Interviewer: A phenylalanine near the start of the target chain meets two binder helices at once. That target is ferrous iron transport protein A from Cyanobacteriota, and the binder is a 90-residue minibinder.

The target sequence is: MDYTGFQSRTIALFLQRQRLTHRRMLEQCNLSLQSSELIIECPDKLATRAVWLRRVHIAKAAPKLGIASIRFK

The starting binder is: SVAWRFKLNPVQKLFAELNKLAARFSKLKKKFKAGKATLAALKRALREAEKLERKLEAAKSDDKEMVEDALEFIKYIIRELKEMIAEKEQ

The two are predicted to dock like this:
Amino acid sequence: MDYTGFQSRTIALFLQRQRLTHRRMLEQCNLSLQSSELIIECPDKLATRAVWLRRVHIAKAAPKLGIASIRFK
Amino acid sequence: SVAWRFKLNPVQKLFAELNKLAARFSKLKKKFKAGKATLAALKRALREAEKLERKLEAAKSDDKEMVEDALEFIKYIIRELKEMIAEKEQ
């Protein structure tokens, strides 16, 4: 398994551990992992705001996966 | 953009270190393929990887599958680095 496979697995687990409503929001966004920072880039400002407002619940899955920070774009 | 940082426990910090090492390994492998990786950089990465492997082997975690996956991946990185070093030392 190379870096791309490892990164993809981490993101998939992050999404899998989300509530369905939050997962559907995040699936509309582009997620990438840069080192230990998860980048969430949403398609527009309304989507960004929706994800940001729920950040506490969404972020609960991150520490266990070695995600040290989340950046909302 | 806004960044939100978390407090990680010791095992979670090891997984974060692995994510960082994986990113550096990916960049270093690209440089190696382009003939631009130095032997010193490869050996430094190998020492870092071996240190992280020892920490992961000693780690106690409720999530044994995550630790086992991490160990499999770090061992892959170590093997690849050793092969790159051996090739460059010929």

How do they fit together?

Designer: All structures and binding outcomes here are computational estimates, and none has been measured. That phenylalanine is target Phe6, touched by the binder's first and third helices. The binder's opening strand also pairs, backbone to backbone, with target Ile70 and Phe72. Each mutant is compared with the baseline, the best design so far.

Interviewer: What happens with binder alanine 16 to leucine?

Designer: It is predicted to impair binding. In the first helix, Ala16 rests against target Gly66, whereas leucine touches target Ser36 instead. Despite new contacts elsewhere, a small side chain seems better suited beside this target loop, so alanine stays.

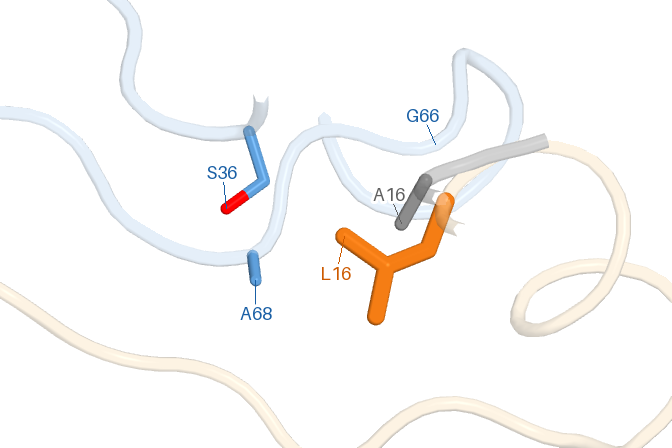
Alanine 16 to leucine near target Ser36, Gly66 and Ala68, with the old side chain gray, the new one orange and target residues blue. The close-ups each come from a single predicted structure, whose polar contacts are dashed; a bond that most other predictions lack is treated as absent in the text.

Interviewer: And binder leucine 8 to phenylalanine?

Designer: That mutant is far less likely to bind, by the model. Leu8, in the loop after the strand, lies against target Pro63 and Ala68. With phenylalanine, no reliable bound arrangement emerges. Perhaps the rigid ring cannot fit there. Leucine is kept.

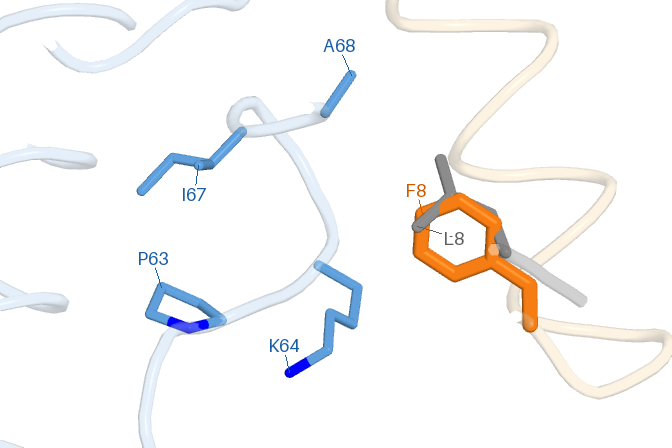
Leucine 8 to phenylalanine, beside target Pro63, Lys64, Ile67 and Ala68.

Interviewer: What about serine 1 to arginine, at the binder's tip?

Designer: It is expected to reduce affinity. Ser1 hydrogen-bonds to target Arg71 and touches target Lys73, while arginine only grazes target Arg71 and Phe72. Losing that bond and bringing positive charge toward two basic residues may both hurt, and serine remains.

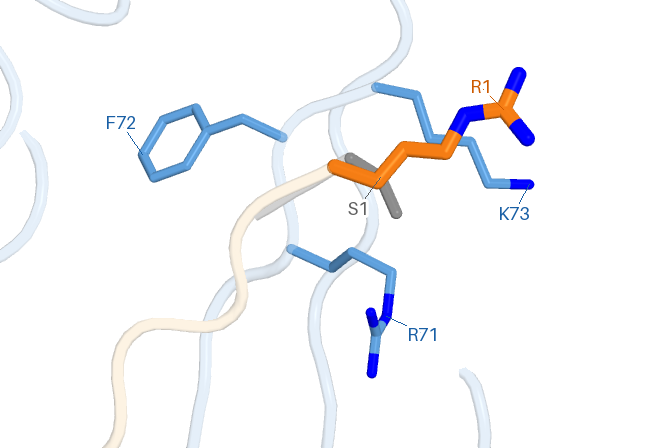
Serine 1 to arginine, with target Arg71, Phe72 and Lys73.

Interviewer: In the binder's strand, how does tryptophan 4 to serine fare?

Designer: The substitution is predicted to impair binding severely. Trp4 covers Arg55, Val56 and Ala59 on a target helix while its backbone bonds to target Ile70. The mutant cannot be placed on the target with confidence. Serine could make the same backbone bond, so the missing ring is the likely cause. Tryptophan stays.

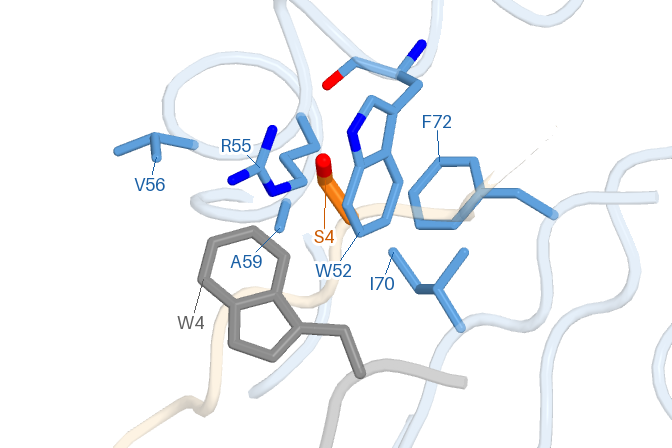
Tryptophan 4 to serine, overlaid on the baseline's pose, with target Trp52, Arg55, Val56, Ala59 and Ile70.

Interviewer: What does binder asparagine 19 to histidine do?

Designer: It is expected to enhance affinity greatly. From the first helix, Asn19 touches target Ser36 and hydrogen-bonds to the backbone of target Leu65 and Gly66. Histidine keeps the Leu65 bond and nestles among target Phe6, Thr10, Leu33, Ser36 and Gly66. Binder Glu65 also gains a salt bridge to target Arg9. A compact ring that can hydrogen-bond apparently fills this partly polar pocket better. This mutant becomes the baseline.

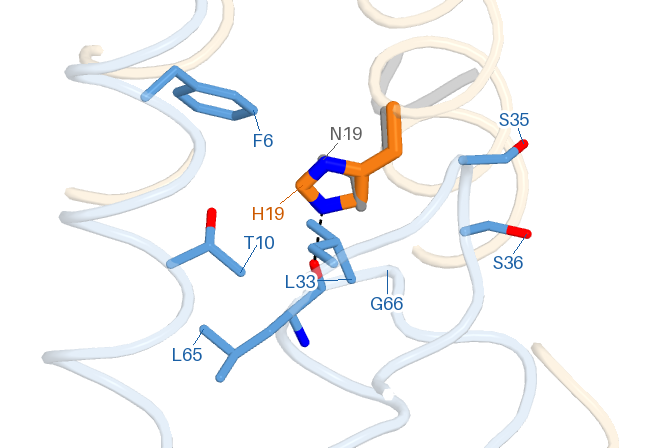
Asparagine 19 to histidine, among target Phe6, Thr10, Leu33, Ser36, Leu65 and Gly66.

Interviewer: One turn along that binder helix, what about alanine 23 to phenylalanine?

Designer: Predicted binding is about the same. In this baseline, Ala23 touches target Ser35, and phenylalanine adds target Gln34. These polar neighbors may offer a hydrophobic ring little, and the substitution is not carried forward.

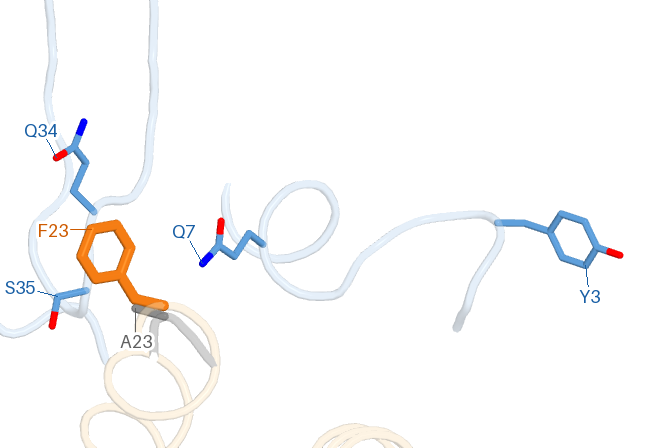
Alanine 23 to phenylalanine, near target Tyr3, Gln7, Gln34 and Ser35.

Interviewer: How about binder leucine 8 to glutamate?

Designer: By the model, it is about as likely to bind. Glutamate gives up leucine's contacts with target Pro63 and Ala68. Nearby contacts shift: binder Gln12, for example, leaves target Lys64 and bonds to the backbone of target Ile67, and binder Phe15 meets target Leu65 and Gly66. Leucine stays, but its contacts look replaceable, which suggests that phenylalanine's trouble here is bulk or shape.

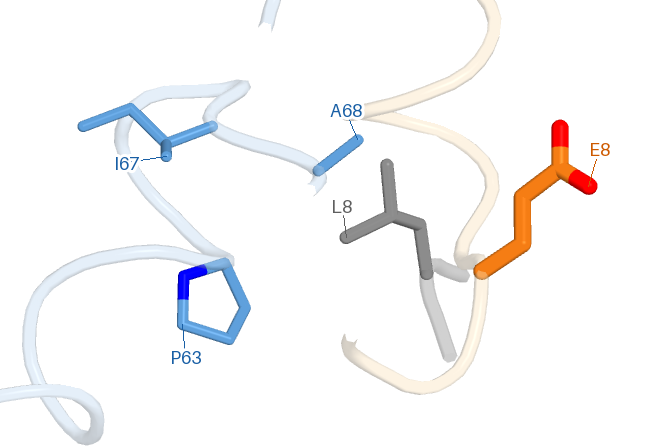
Leucine 8 to glutamate, beside target Pro63, Ile67 and Ala68.

Interviewer: And serine 26 to tyrosine, in the binder's first helix?

Designer: Expected affinity hardly moves. Both side chains touch target Tyr3, and the larger one finds no additional partner. The baseline keeps serine.

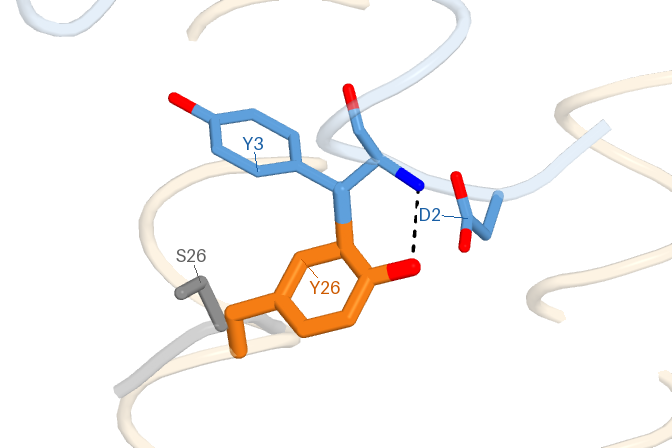
Serine 26 to tyrosine, with target Asp2 and Tyr3.

Interviewer: In the binder's third helix, what comes of tyrosine 76 to phenylalanine?

Designer: No real change in binding is predicted. Either ring lies against target Met1 and Asp2, so the hydroxyl appears dispensable. Tyrosine is retained.

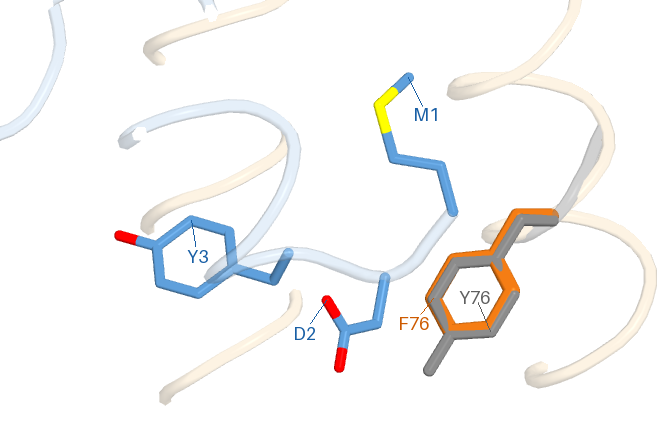
Tyrosine 76 to phenylalanine, near target Met1, Asp2 and Tyr3.

Interviewer: And glutamate 72 to aspartate, in the same helix?

Designer: It leaves predicted binding much as it is. Glu72 only brushes target Met1, and the shorter aspartate has no lasting target contact. There is probably little to lose, and glutamate stays.

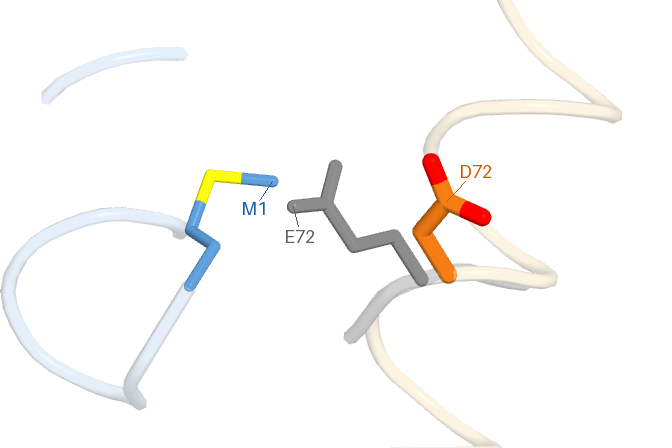
Glutamate 72 to aspartate, with target Met1.

Interviewer: What happens with binder histidine 19 to tyrosine?

Designer: It is expected to reduce affinity sharply. Yet tyrosine touches the same target residues, keeps the bond to the target's Leu65 backbone and adds one to target Thr10. Elsewhere, binder Phe15 gains contacts, but binder Ala16 leaves target Gly66 and binder Glu65 loses its bridge to target Arg9. The ring's own contacts do not explain the drop, though its greater size may displace its neighbors. Histidine remains.

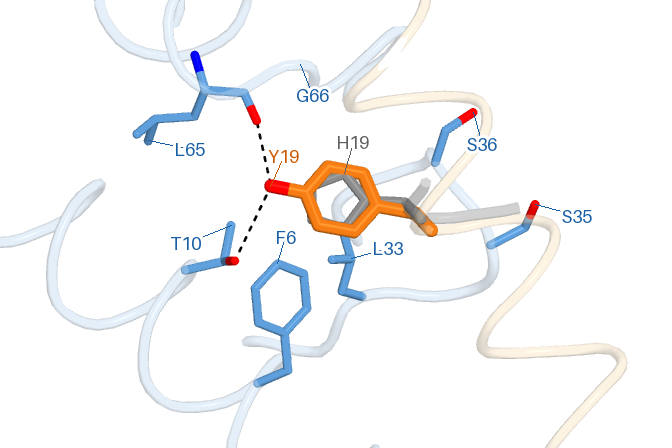
Histidine 19 to tyrosine, among target Phe6, Thr10, Leu33, Ser36, Leu65 and Gly66.

Interviewer: And histidine 19 to glutamate?

Designer: The model makes this mutant much less likely to bind. Where histidine has a well-defined seat, glutamate yields no trustworthy complex. Burying a negative charge near hydrophobic side chains and backbone carbonyls could be costly, and charged glutamate cannot donate a hydrogen bond from its side chain. The baseline holds.

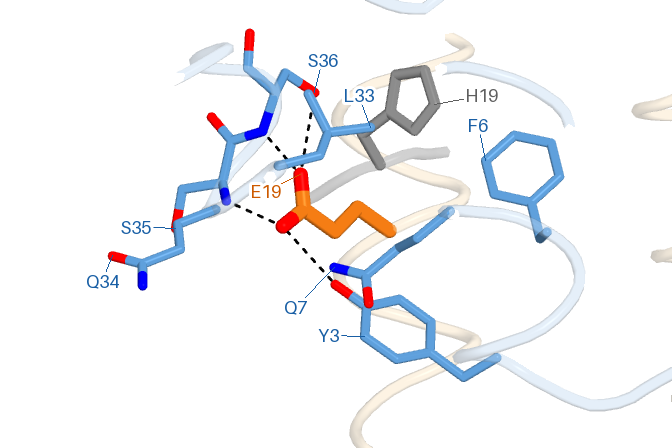
Histidine 19 to glutamate, with target Tyr3, Phe6, Leu33 and Ser36.

Interviewer: Next door in the binder, what about leucine 18 to phenylalanine?

Designer: That is predicted to impair binding. Both residues touch target Phe6, but in the mutant binder Phe73 loses its contact with that ring. Binder Ala16 also parts from target Gly66, and binder Asp63 from target Arg17. The added bulk may disturb how the helices sit, so leucine is kept.

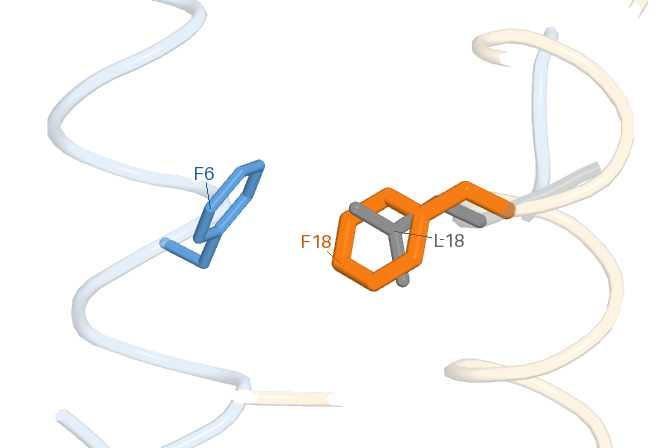
Leucine 18 to phenylalanine, beside target Phe6.

Interviewer: How does alanine 22 to valine fare, in the binder's first helix?

Designer: Affinity is expected to stay about level. Ala22 touches target Tyr3, while valine touches target Phe6. Binder Lys20 leaves target Ser36, and the salt bridges to target Arg9 and Arg17 from binder Glu65 and Asp63 disappear, which suggests they are not decisive alone. Valine is not adopted.

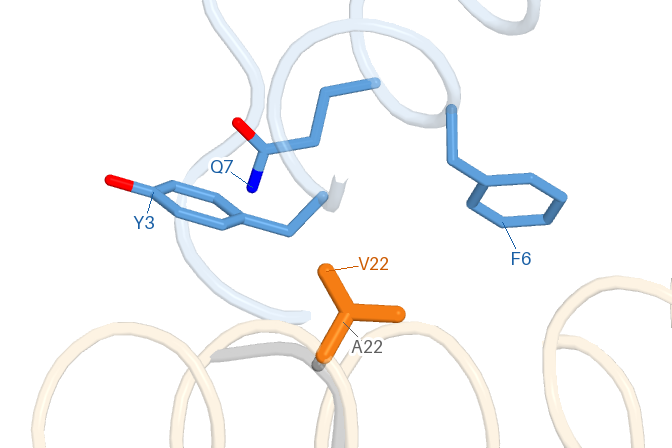
Alanine 22 to valine, near target Tyr3, Phe6 and Gln7.

Interviewer: What about isoleucine 78 to valine, in the binder's third helix?

Designer: It is predicted to improve binding. Neither residue makes sustained contact with the target, but binder Glu65 gains a salt bridge to target Arg17, binder Met66 reaches target Phe6, and binder Asp69 reaches target Met1. The effect is presumably indirect, with the smaller side chain letting the helix settle differently. The new baseline carries Val78 along with His19.

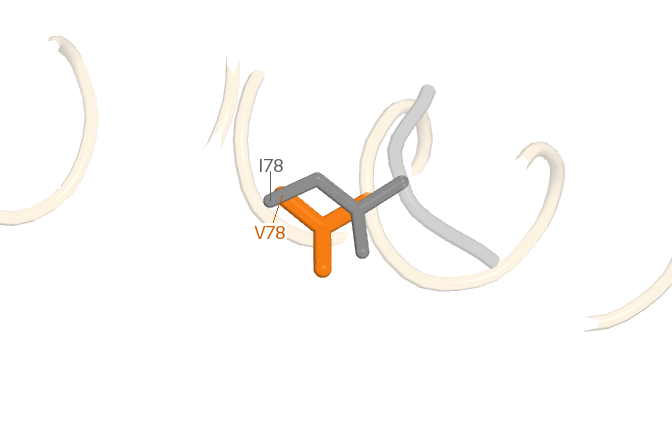
Isoleucine 78 to valine, with no target residue close enough to be drawn.

Interviewer: And binder alanine 22 to glycine?

Designer: This mutant is more likely to bind, by the model. Alanine's contact with target Tyr3 fades to a light touch, and binder His19 loses target Leu33, so the contacts do not explain the gain. Nor is it simply that smaller is better, since valine fares about like alanine in the earlier baseline. Gly22 joins the baseline.

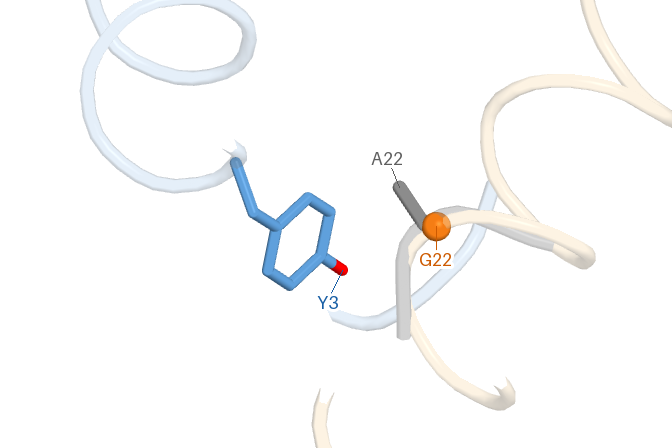
Alanine 22 to glycine, beside target Tyr3.

Interviewer: What does binder glutamate 72 to tyrosine do?

Designer: Predicted binding is essentially unchanged. Glu72 now rests against target Met1, and tyrosine does the same, while binder Asp69 loses its contact with that methionine. As with aspartate, the position seems tolerant. Glutamate stays.

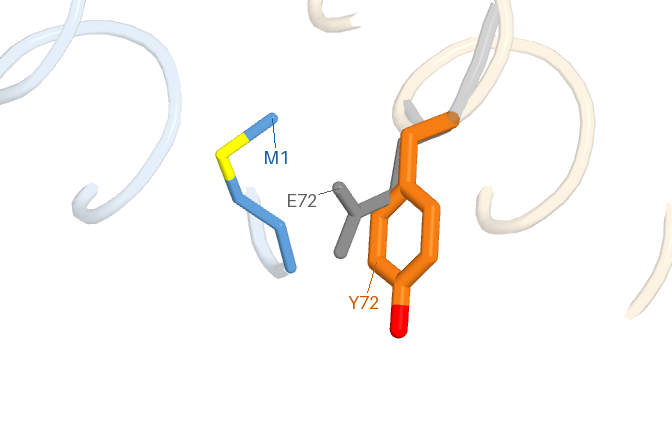
Glutamate 72 to tyrosine, with target Met1.

Interviewer: Which design ranks highest overall?

Designer: The one combining asparagine 19 to histidine, alanine 22 to glycine and isoleucine 78 to valine. By the model, it is far more likely to bind than the starting binder, and its interface is predicted with confidence.

Its sequence is: SVAWRFKLNPVQKLFAELHKLGARFSKLKKKFKAGKATLAALKRALREAEKLERKLEAAKSDDKEMVEDALEFIKYIVRELKEMIAEKEQ

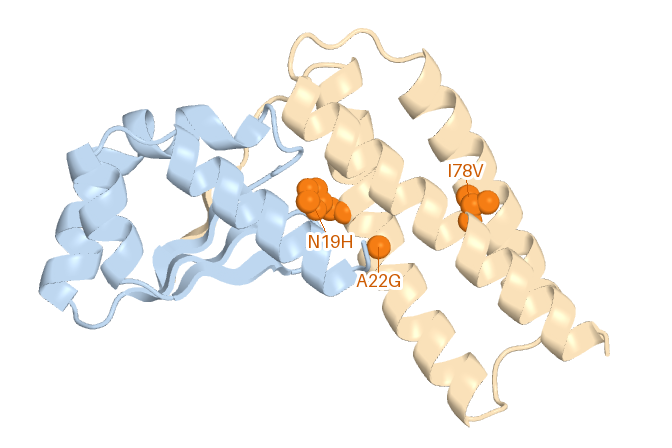
The whole final complex, with the target pale blue, the binder pale orange and the side chains that differ from the start as orange spheres.

Interviewer: So what does this target want from a binder?

Designer: The predictions favor a binder strand paired with target Ile70 and Phe72, with a large ring, Trp4, covering the neighboring target helix. They prefer serine to arginine at binder position 1, beside the target's basic residues. At binder position 19, they favor histidine, a compact ring that reaches target Phe6 and Thr10 while bonding to the target's Leu65 backbone. Asparagine, tyrosine and glutamate all rank far below it.

Around that pocket, they favor binder Leu18, Met66 and Phe73 against target Phe6, with acidic side chains facing target Arg9 and Arg17, though of these only Leu18 is tested by substitution. Binder Gly22 and Val78 are preferred for less certain reasons, while positions 23, 26, 72 and 76 tolerate the changes tried. They disfavor extra bulk where the binder already lies close, so avoid leucine at 16, phenylalanine at 8 or 18, and tyrosine at 19.